User: A tryptophan sits on a strand of this SH3 domain-containing protein from Pseudomonadota, with a designed minibinder against it. What surrounds it?

Target: MKRSTLFLLVCTATSFWWLWPTERPHSPAQQSQALPDGGFRVERYAIYPLQDFSIEARVLGREDYHLGREAELSPTDLALGWGPMDDPRVLAGIRITQGNRWYHWNADPMPIPRREIETHSANMHMIPANDSVARTLAQVSAGEHVRLSGKLVRVQADDGWHWVSSLTREDTGAGACELIWVESLEHY

Starting binder: MSKEEFKKLEELAKKYPSIKLFHILMNEAYFSGNREEFEKFKKMLEEYKIKNGLKYFGFQGLEFQ

The two are predicted to dock like this:
């Protein structure tokens, strides 16, 4: 092959590469492998379903995370509200923020009792089970509603690191966050 | 984080307490499986909340199940 022919092939190959579509939202769970004990292997993590889960709720906020072990599986927290926490008149009196995997609310005066806020809202950690859910999750905005289903999970790494979903809201008092293997997600 | 970084943050939290700093320490204790340290910082955070009159505030995060 002549030198000028080789140069043209290299130039066209390099031009083809940077014309490639920009990276779309992706989930490492797309490549998950079923485990004999009923879990899923996602890279260095073993993910075990604890119970079926579904919810329809208003998105009170979203927070994206890009660094650390948690973000390898769960790129986004959704703060969700239902019942009285889906009422715009109630929500007008409540300030919602998220950070460091925590959900915060502040209200002065309180539009509804503290317990009603705490039992009708939650910060939920989203593990998209596939690329389709990951792409949909990237489109979810505060103020929308979501309908989602999947599994509440526990996650383990081989060095003893673990992350475990809350299974109840109303029986535990001070709420803990759900960790959801999300199999279906709609927003409207 | 390293043990040294964690110890520095713990000393900082005793001197200059804040909700954010307690949450960082609680998260590290949680992911390390250190229930004792987690409960210690949770108690310190609750005391901080009471001392500063944060009755119009709530937060939700990691909890040992």
């Amino acid at each position: 092959m002549k030198r000028s022919t080789l140069f043209l092939l290299v130039c066209t190959a390099t031009s083809f590469w940077w014309l490639w579509p920009t990276e779309r939202p992706h989930s490492p769970a797309q490549q998950s492998q079923a485990l004999p004990d009923g879990g899923f292997r996602v890279e260095r993590y073993a993910i075990y379903p604890l119970q079926d889960f579904s919810i329809e709720a208003r998105v009170l906020g979203r927070e994206d995370y890009h660094l650390g072990r948690e973000a390898e599986l769960s790129p986004t927290d959704l703060a969700l509200g239902w019942g009285p926490m889906d009422d715009p008149r109630v929500l007008a009196g409540i300030r919602i923020t998220q950070g460091n995997r925590w959900y915060h609310w502040n209200a002065d005066p309180m539009p509804i009792p503290r317990r009603e806020i705490e039992t009708h809202s939650a910060n939920m950690h989203m593990i998209p089970a596939n690329d389709s859910v990951a792409r949909t999750l990237a489109q979810v905005s505060a103020g929308e509603h979501v309908r989602l289903s999947g599994k509440l999970v526990r996650v383990q790494a081989d060095d003893g690191w673990h992350w475990v979903s809350s299974l109840t809201r109303e029986d535990t008092g001070a709420g803990a966050c759900e960790l959801i293997w999300v199999e279906s997600l709609e927003h409207y | 984080m390293s043990k040294e970084e964690f110890k520095k943050l713990e000393e900082l939290a005793k001197k200059y307490p804040s909700i954010k700093l307690f949450h960082i320490l609680m998260n590290e204790a949680y992911f390390s499986g250190n229930r004792e340290e987690f409960e210690k910082f949770k108690k310190m955070l609750e005391e901080y909340k009471i001392k500063n009159g944060l009755k119009y505030f709530g937060f939700q995060g990691l909890e040992f199940q």

Reply: That is the target's W102, on a strand running through Y103, H104 and W105. The binder lays its own strand alongside, covers W102 with its second helix, and also reaches the target's W161 and W163. Below, residues numbered up to 65 are the binder's and higher ones the target's. All structures and effects are computed, and no experiment confirms them.

User: Take N27→I + G61→E. Helix residue N27 hydrogen-bonds to the target's W102 and N100 backbone, while loop residue G61 pairs backbones with C177. What happens?

Reply: Computed binding goes down sharply, and the binder has no reliable placement. Isoleucine cannot make asparagine's side-chain bonds, and glutamate may crowd the loop. Either could be responsible.

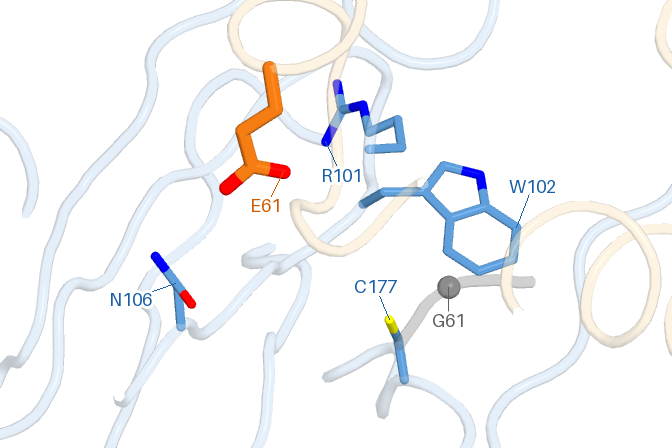
G61→E overlaid on the earlier pose near R101, W102 and C177, with the old side chain gray, the new one orange and target residues blue. These views use one predicted model apiece and draw its polar contacts as dashes; only those that persist from model to model count as bonds in the text.

User: What about Y56→K + G58→L? Y56, in the loop before the binder's strand, bonds to A107 through the backbone and rests against A107, D108 and M110. G58 pairs backbones with W105.

Reply: This variant is predicted to be very damaging, leaving the docking uncertain. Lysine gives up a broad aromatic surface, and leucine adds bulk where the strands meet, so both are plausible causes.

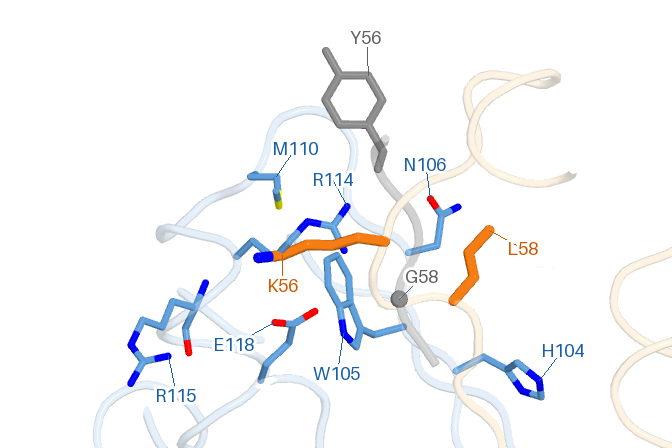
Y56→K + G58→L overlaid on the earlier pose near W105, M110 and R114.

User: And G33→K + Y56→K? Loop residue G33 only grazes H162, while Y56 covers A107, D108 and M110.

Reply: It is predicted to bind far worse, again without a dependable pose. Sharing Y56→K with the previous variant casts suspicion on losing the tyrosine, though that edit is not seen alone.

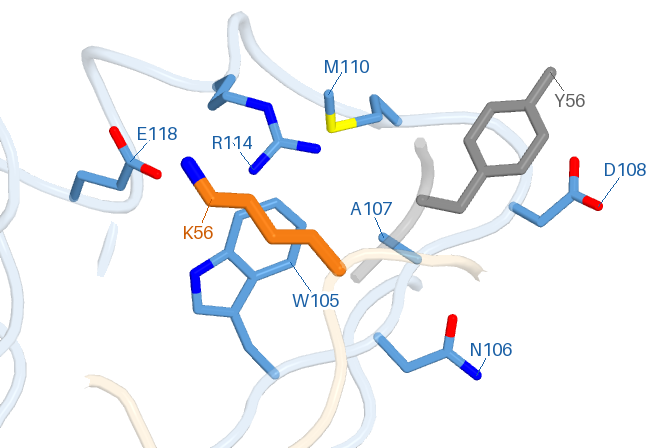
Y56→K overlaid on the earlier pose beside A107, D108 and M110.

User: Y56→F + F57→K keeps a ring at 56. Its strand neighbour F57 lies against N106 and bonds to R114 through its backbone. How does that fare?

Reply: The pair is predicted to destabilize the complex greatly. The binder shifts, F56 has no lasting contact, K57 merely brushes R115 and E170, and H23 leaves the target's H104. The missing hydroxyl could matter, as could placing a positive charge near R114.

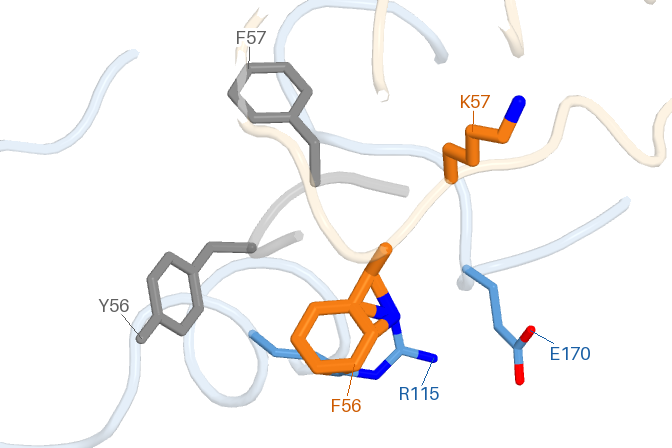
Y56→F + F57→K near R115 and E170, with the old binder overlaid on the new pose.

User: Next is Q60→D + G61→P. Strand residue Q60 pairs backbones with Y103, bonds to the N123 backbone, and touches Y103, A122 and G175 through C177. G61 bonds to C177.

Reply: Computed binding falls steeply, and no trustworthy arrangement emerges. Aspartate is shorter and charged, while proline restricts the backbone and lacks an amide hydrogen. Either might disrupt the end of the strand.

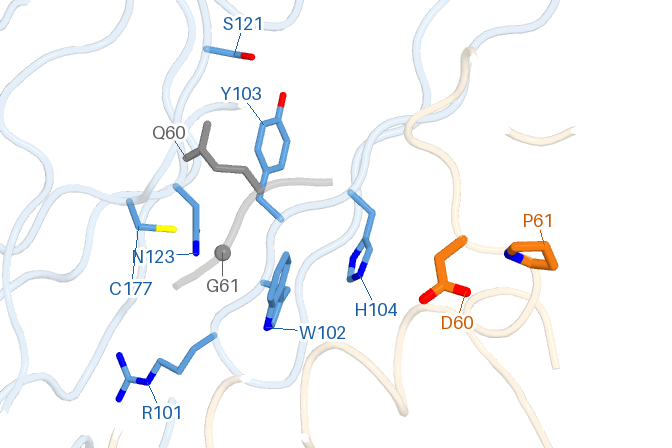
Q60→D + G61→P overlaid on the earlier pose near Y103, N123 and C177.

User: What of M26→R + L62→M? M26 leans on W102 from the second helix, and loop residue L62 leans on W163.

Reply: A much weaker complex is predicted, with the binder's position unresolved. Both edits alter hydrophobic contacts with tryptophans. Arginine's charge is the larger chemical change, but its role is not isolated.

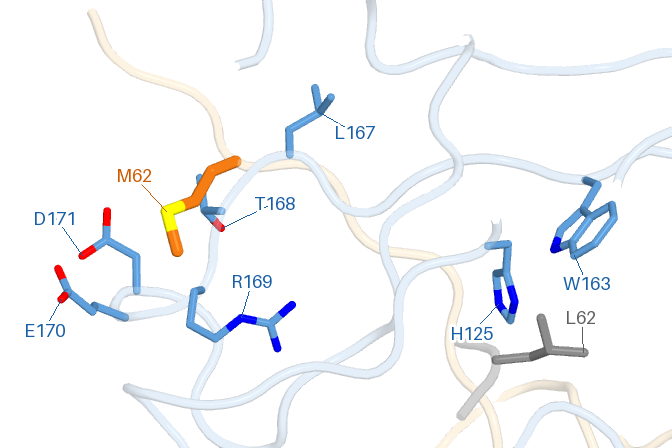
L62→M overlaid on the earlier pose near W163 and L167.

User: How about I19→T + N27→T, both in the second helix? I19 skims H104, and N27 bonds to N100 and W102.

Reply: These edits are predicted to be severely damaging. The binder moves, neither threonine holds a contact, and F57 and Q60 lose some of theirs. Threonine is polar, but may be too short to replace asparagine's bonds, and it suits helices rather poorly.

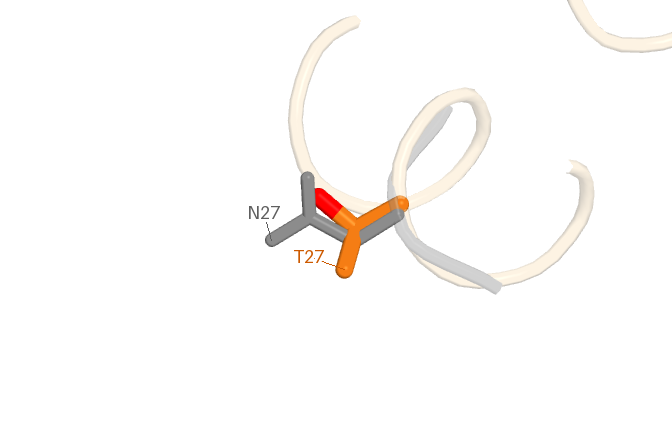
N27→T with the old binder overlaid on the new pose, and no target residue near enough to draw.

User: Consider G58→L + Q65→M. G58 pairs with W105, and the terminal Q65 touches V164.

Reply: Computed binding drops a long way. L58 keeps the backbone bond and adds contact with W105 and R114, while M65 touches V164 and S166. However, H23 loses H104, and K55 loses its backbone bond to R114. Bulk at 58 may displace its neighbours, which would also fit the earlier leucine variant.

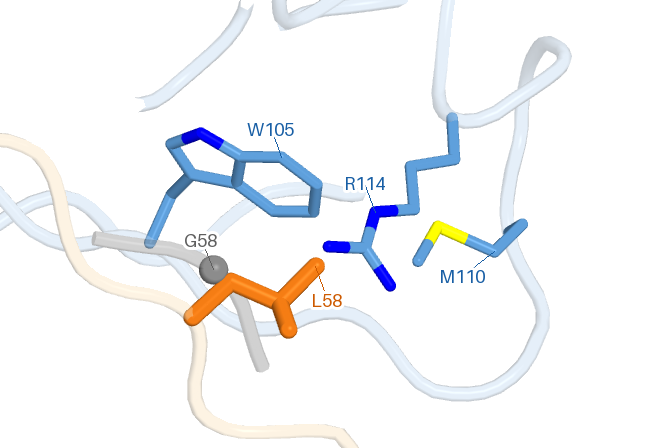
G58→L beside W105, M110 and R114.

User: G33→D + G61→Y replaces two loop glycines, one just reaching H162 and the other bonded to C177. What follows?

Reply: It is predicted to bind worse. D33 settles against H162, and Y61 meets W102 and G175, moving its backbone bond to G175. L45 and L62 gain contacts and Q60 bonds to the S121 backbone, but Q60 loses A176 and C177, and E63 loses A176. The rearranged loop apparently costs more than it gains.

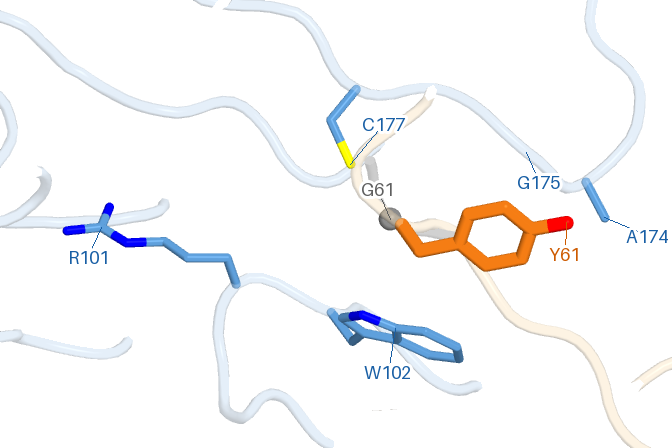
G61→Y near W102, G175 and C177.

User: What about F22→L + E37→F, in the second and third helices? Neither original residue has a consistent target contact.

Reply: The pair is predicted to be advantageous and becomes the best design so far. Neither new side chain holds a target contact either. Elsewhere, H23 gains a hydrogen bond to W102, F38 meets that ring, and K49 bonds to H104. K55 loses its bond to R114, and Q60 and G61 lose C177. The helices may sit differently, though the contacts cannot show which edit helps.

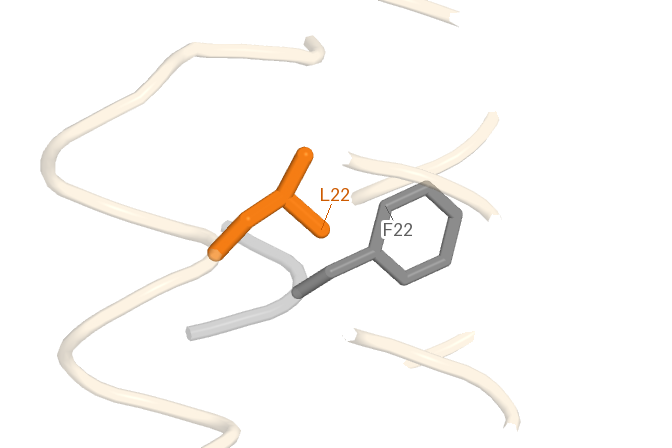
F22→L, with no target residue near enough to draw.

User: On that new design, what does F31→M + Q60→L do? Helix residue F31 nestles against E70, W161 and W163. Q60 pairs with Y103, touches G175 and now bonds to the S121 backbone.

Reply: It is predicted to destabilize the complex badly, leaving no credible pose. Methionine lacks a flat ring to set against the tryptophans, and leucine has no side-chain hydrogen bond to offer. Both losses could contribute.

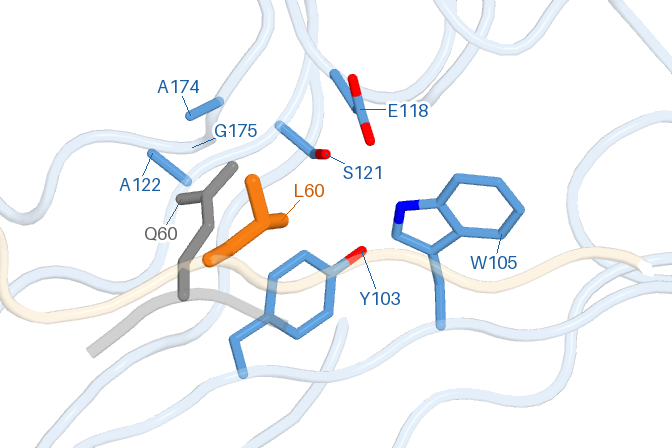
Q60→L near Y103, S121 and G175.

User: And Y56→F + Q60→F? Y56 still covers A107, D108 and M110, and Q60 contacts Y103, S121 and G175.

Reply: Computed binding goes down heavily. In a shifted pose, F60 touches Y103, E118, A174 and G175 without the backbone pairing, and F56 again has no stable partner. The recent gains at W102 and H104 disappear. Both Y56→F variants shift, hinting that the hydroxyl matters, although the contacts do not explain why.

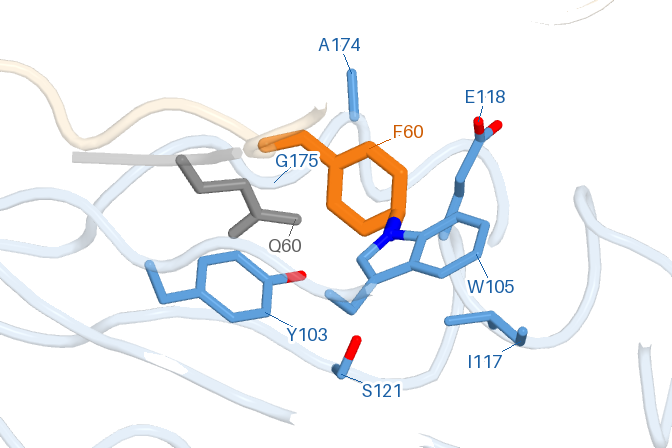
Q60→F near Y103, E118, A174 and G175.

User: Then K49→M + Q60→Y? K49, in the third helix, touches and hydrogen-bonds to H104, while Q60 has those same partners as before.

Reply: This is predicted to be tolerated, with little change, so the best design so far stays. M49 keeps touching H104 without the bond. Y60 preserves the Y103 pairing, contacts Y103, W105 and G175, and hydrogen-bonds to W105. Position 60 may accept bulk when a long side chain offers a polar tip, unlike aspartate, leucine or phenylalanine, though each came with another edit.

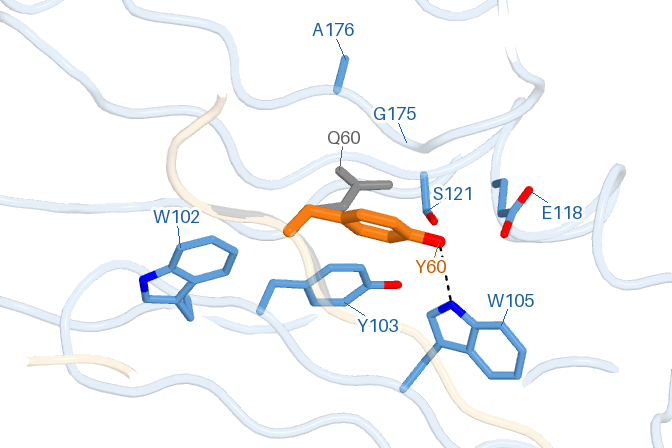
Q60→Y near Y103, W105 and G175.

User: What happens with K20→D + H23→N in the second helix? K20 hardly reaches N100, while H23 touches and bonds to both W102 and H104.

Reply: The edits are predicted to stabilize the complex, and both carry forward into the best design so far. D20 hydrogen-bonds to N100, and I24 now touches it too. N23 keeps the W102 contact and H104 bond, but not the W102 bond. G61, L62 and E63 each lose a contact. Shorter polar side chains may let the helix settle against N100, with the credit undivided between them.

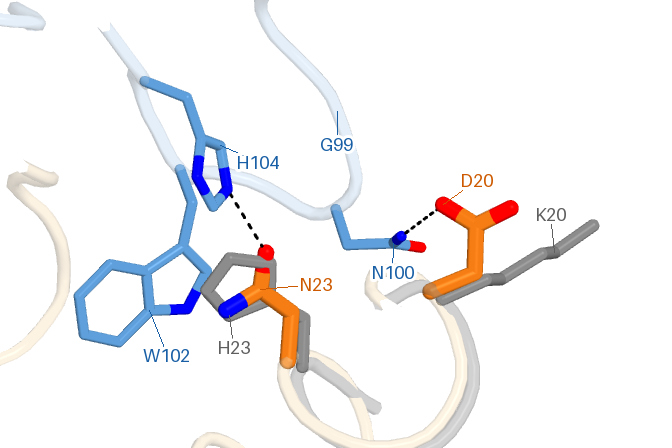
K20→D + H23→N near N100, W102 and H104.

User: From there, how does I19→T + N27→I fare? I19 lightly touches H104, and N27 retains its bonds to N100 and W102.

Reply: Binding is predicted to be far worse, with no settled placement. Every variant replacing N27 has fallen sharply, suggesting that its amide anchors the helix, although two of them also carry I19→T.

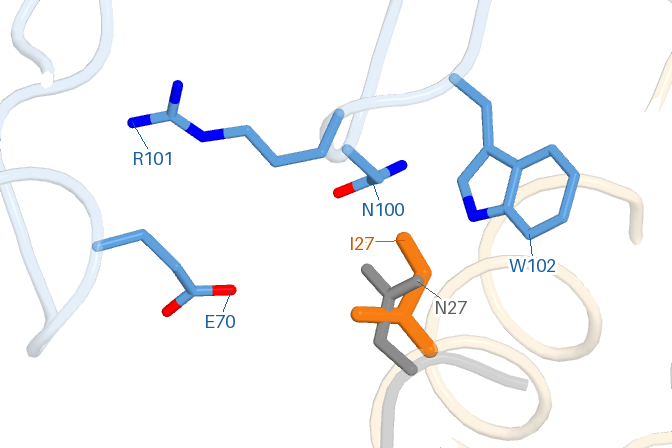
N27→I overlaid on the earlier pose near N100, R101 and W102.

User: And D20→N + N23→T? D20 bonds to N100, while N23 touches W102 and bonds to H104.

Reply: Computed binding is essentially unchanged, and the best design so far stands. N20 keeps a bond to N100 and adds another through its backbone. T23 stays against W102 but bonds to N100 instead of H104, and I24 loses its contact. A negative charge at 20 therefore seems unnecessary.

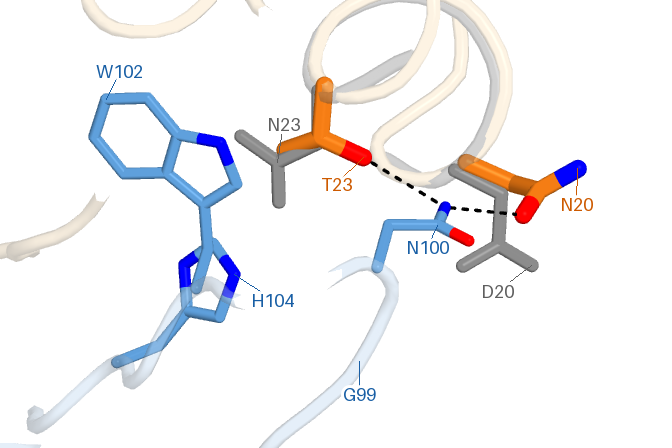
D20→N + N23→T near N100, W102 and H104.

User: Which design is best overall, and what does this target want?

Reply: The best carries K20→D + F22→L + H23→N + E37→F. It is predicted to bind far better than the start, with a confidently modelled interface.

Final binder: MSKEEFKKLEELAKKYPSIDLLNILMNEAYFSGNREFFEKFKKMLEEYKIKNGLKYFGFQGLEFQ

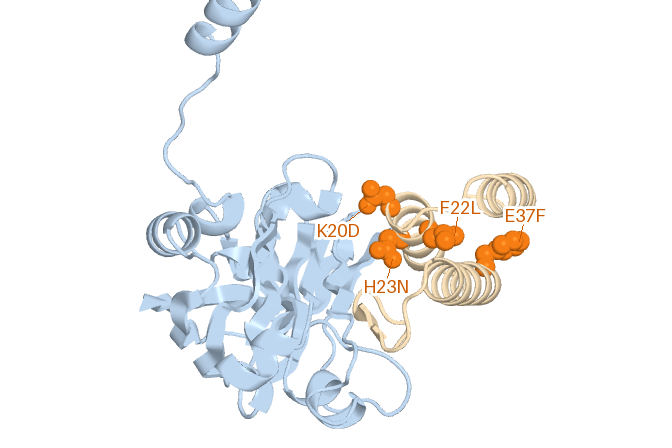
The final complex, with the target pale blue, the binder pale orange and side chains differing from the start as orange spheres.

The predictions favor a binder that pairs backbones with the target's Y103, W105 and A107 through positions 60, 58 and 56. That stretch appears to suit tyrosine at 56, phenylalanine at 57, glycine at 58, and glutamine or possibly tyrosine at 60, followed by glycine at 61.

They also favor surrounding the target's W102 with the binder's hydrophobic M26, F38 and F59, while N27 bonds to W102 and N100. Small polar side chains at 20 and 23 suit the N100 and H104 patch, where the binder's K49 bond seems dispensable. F31 and L62 cover the target's W163, and L22 with F37 appears to help indirectly.

The predictions argue against replacing N27 or Y56, enlarging the glycines at 58 and 61, putting positive charge at 26 or 57, or making 60 purely hydrophobic. Since all edits come in pairs, these preferences for individual positions remain inferences.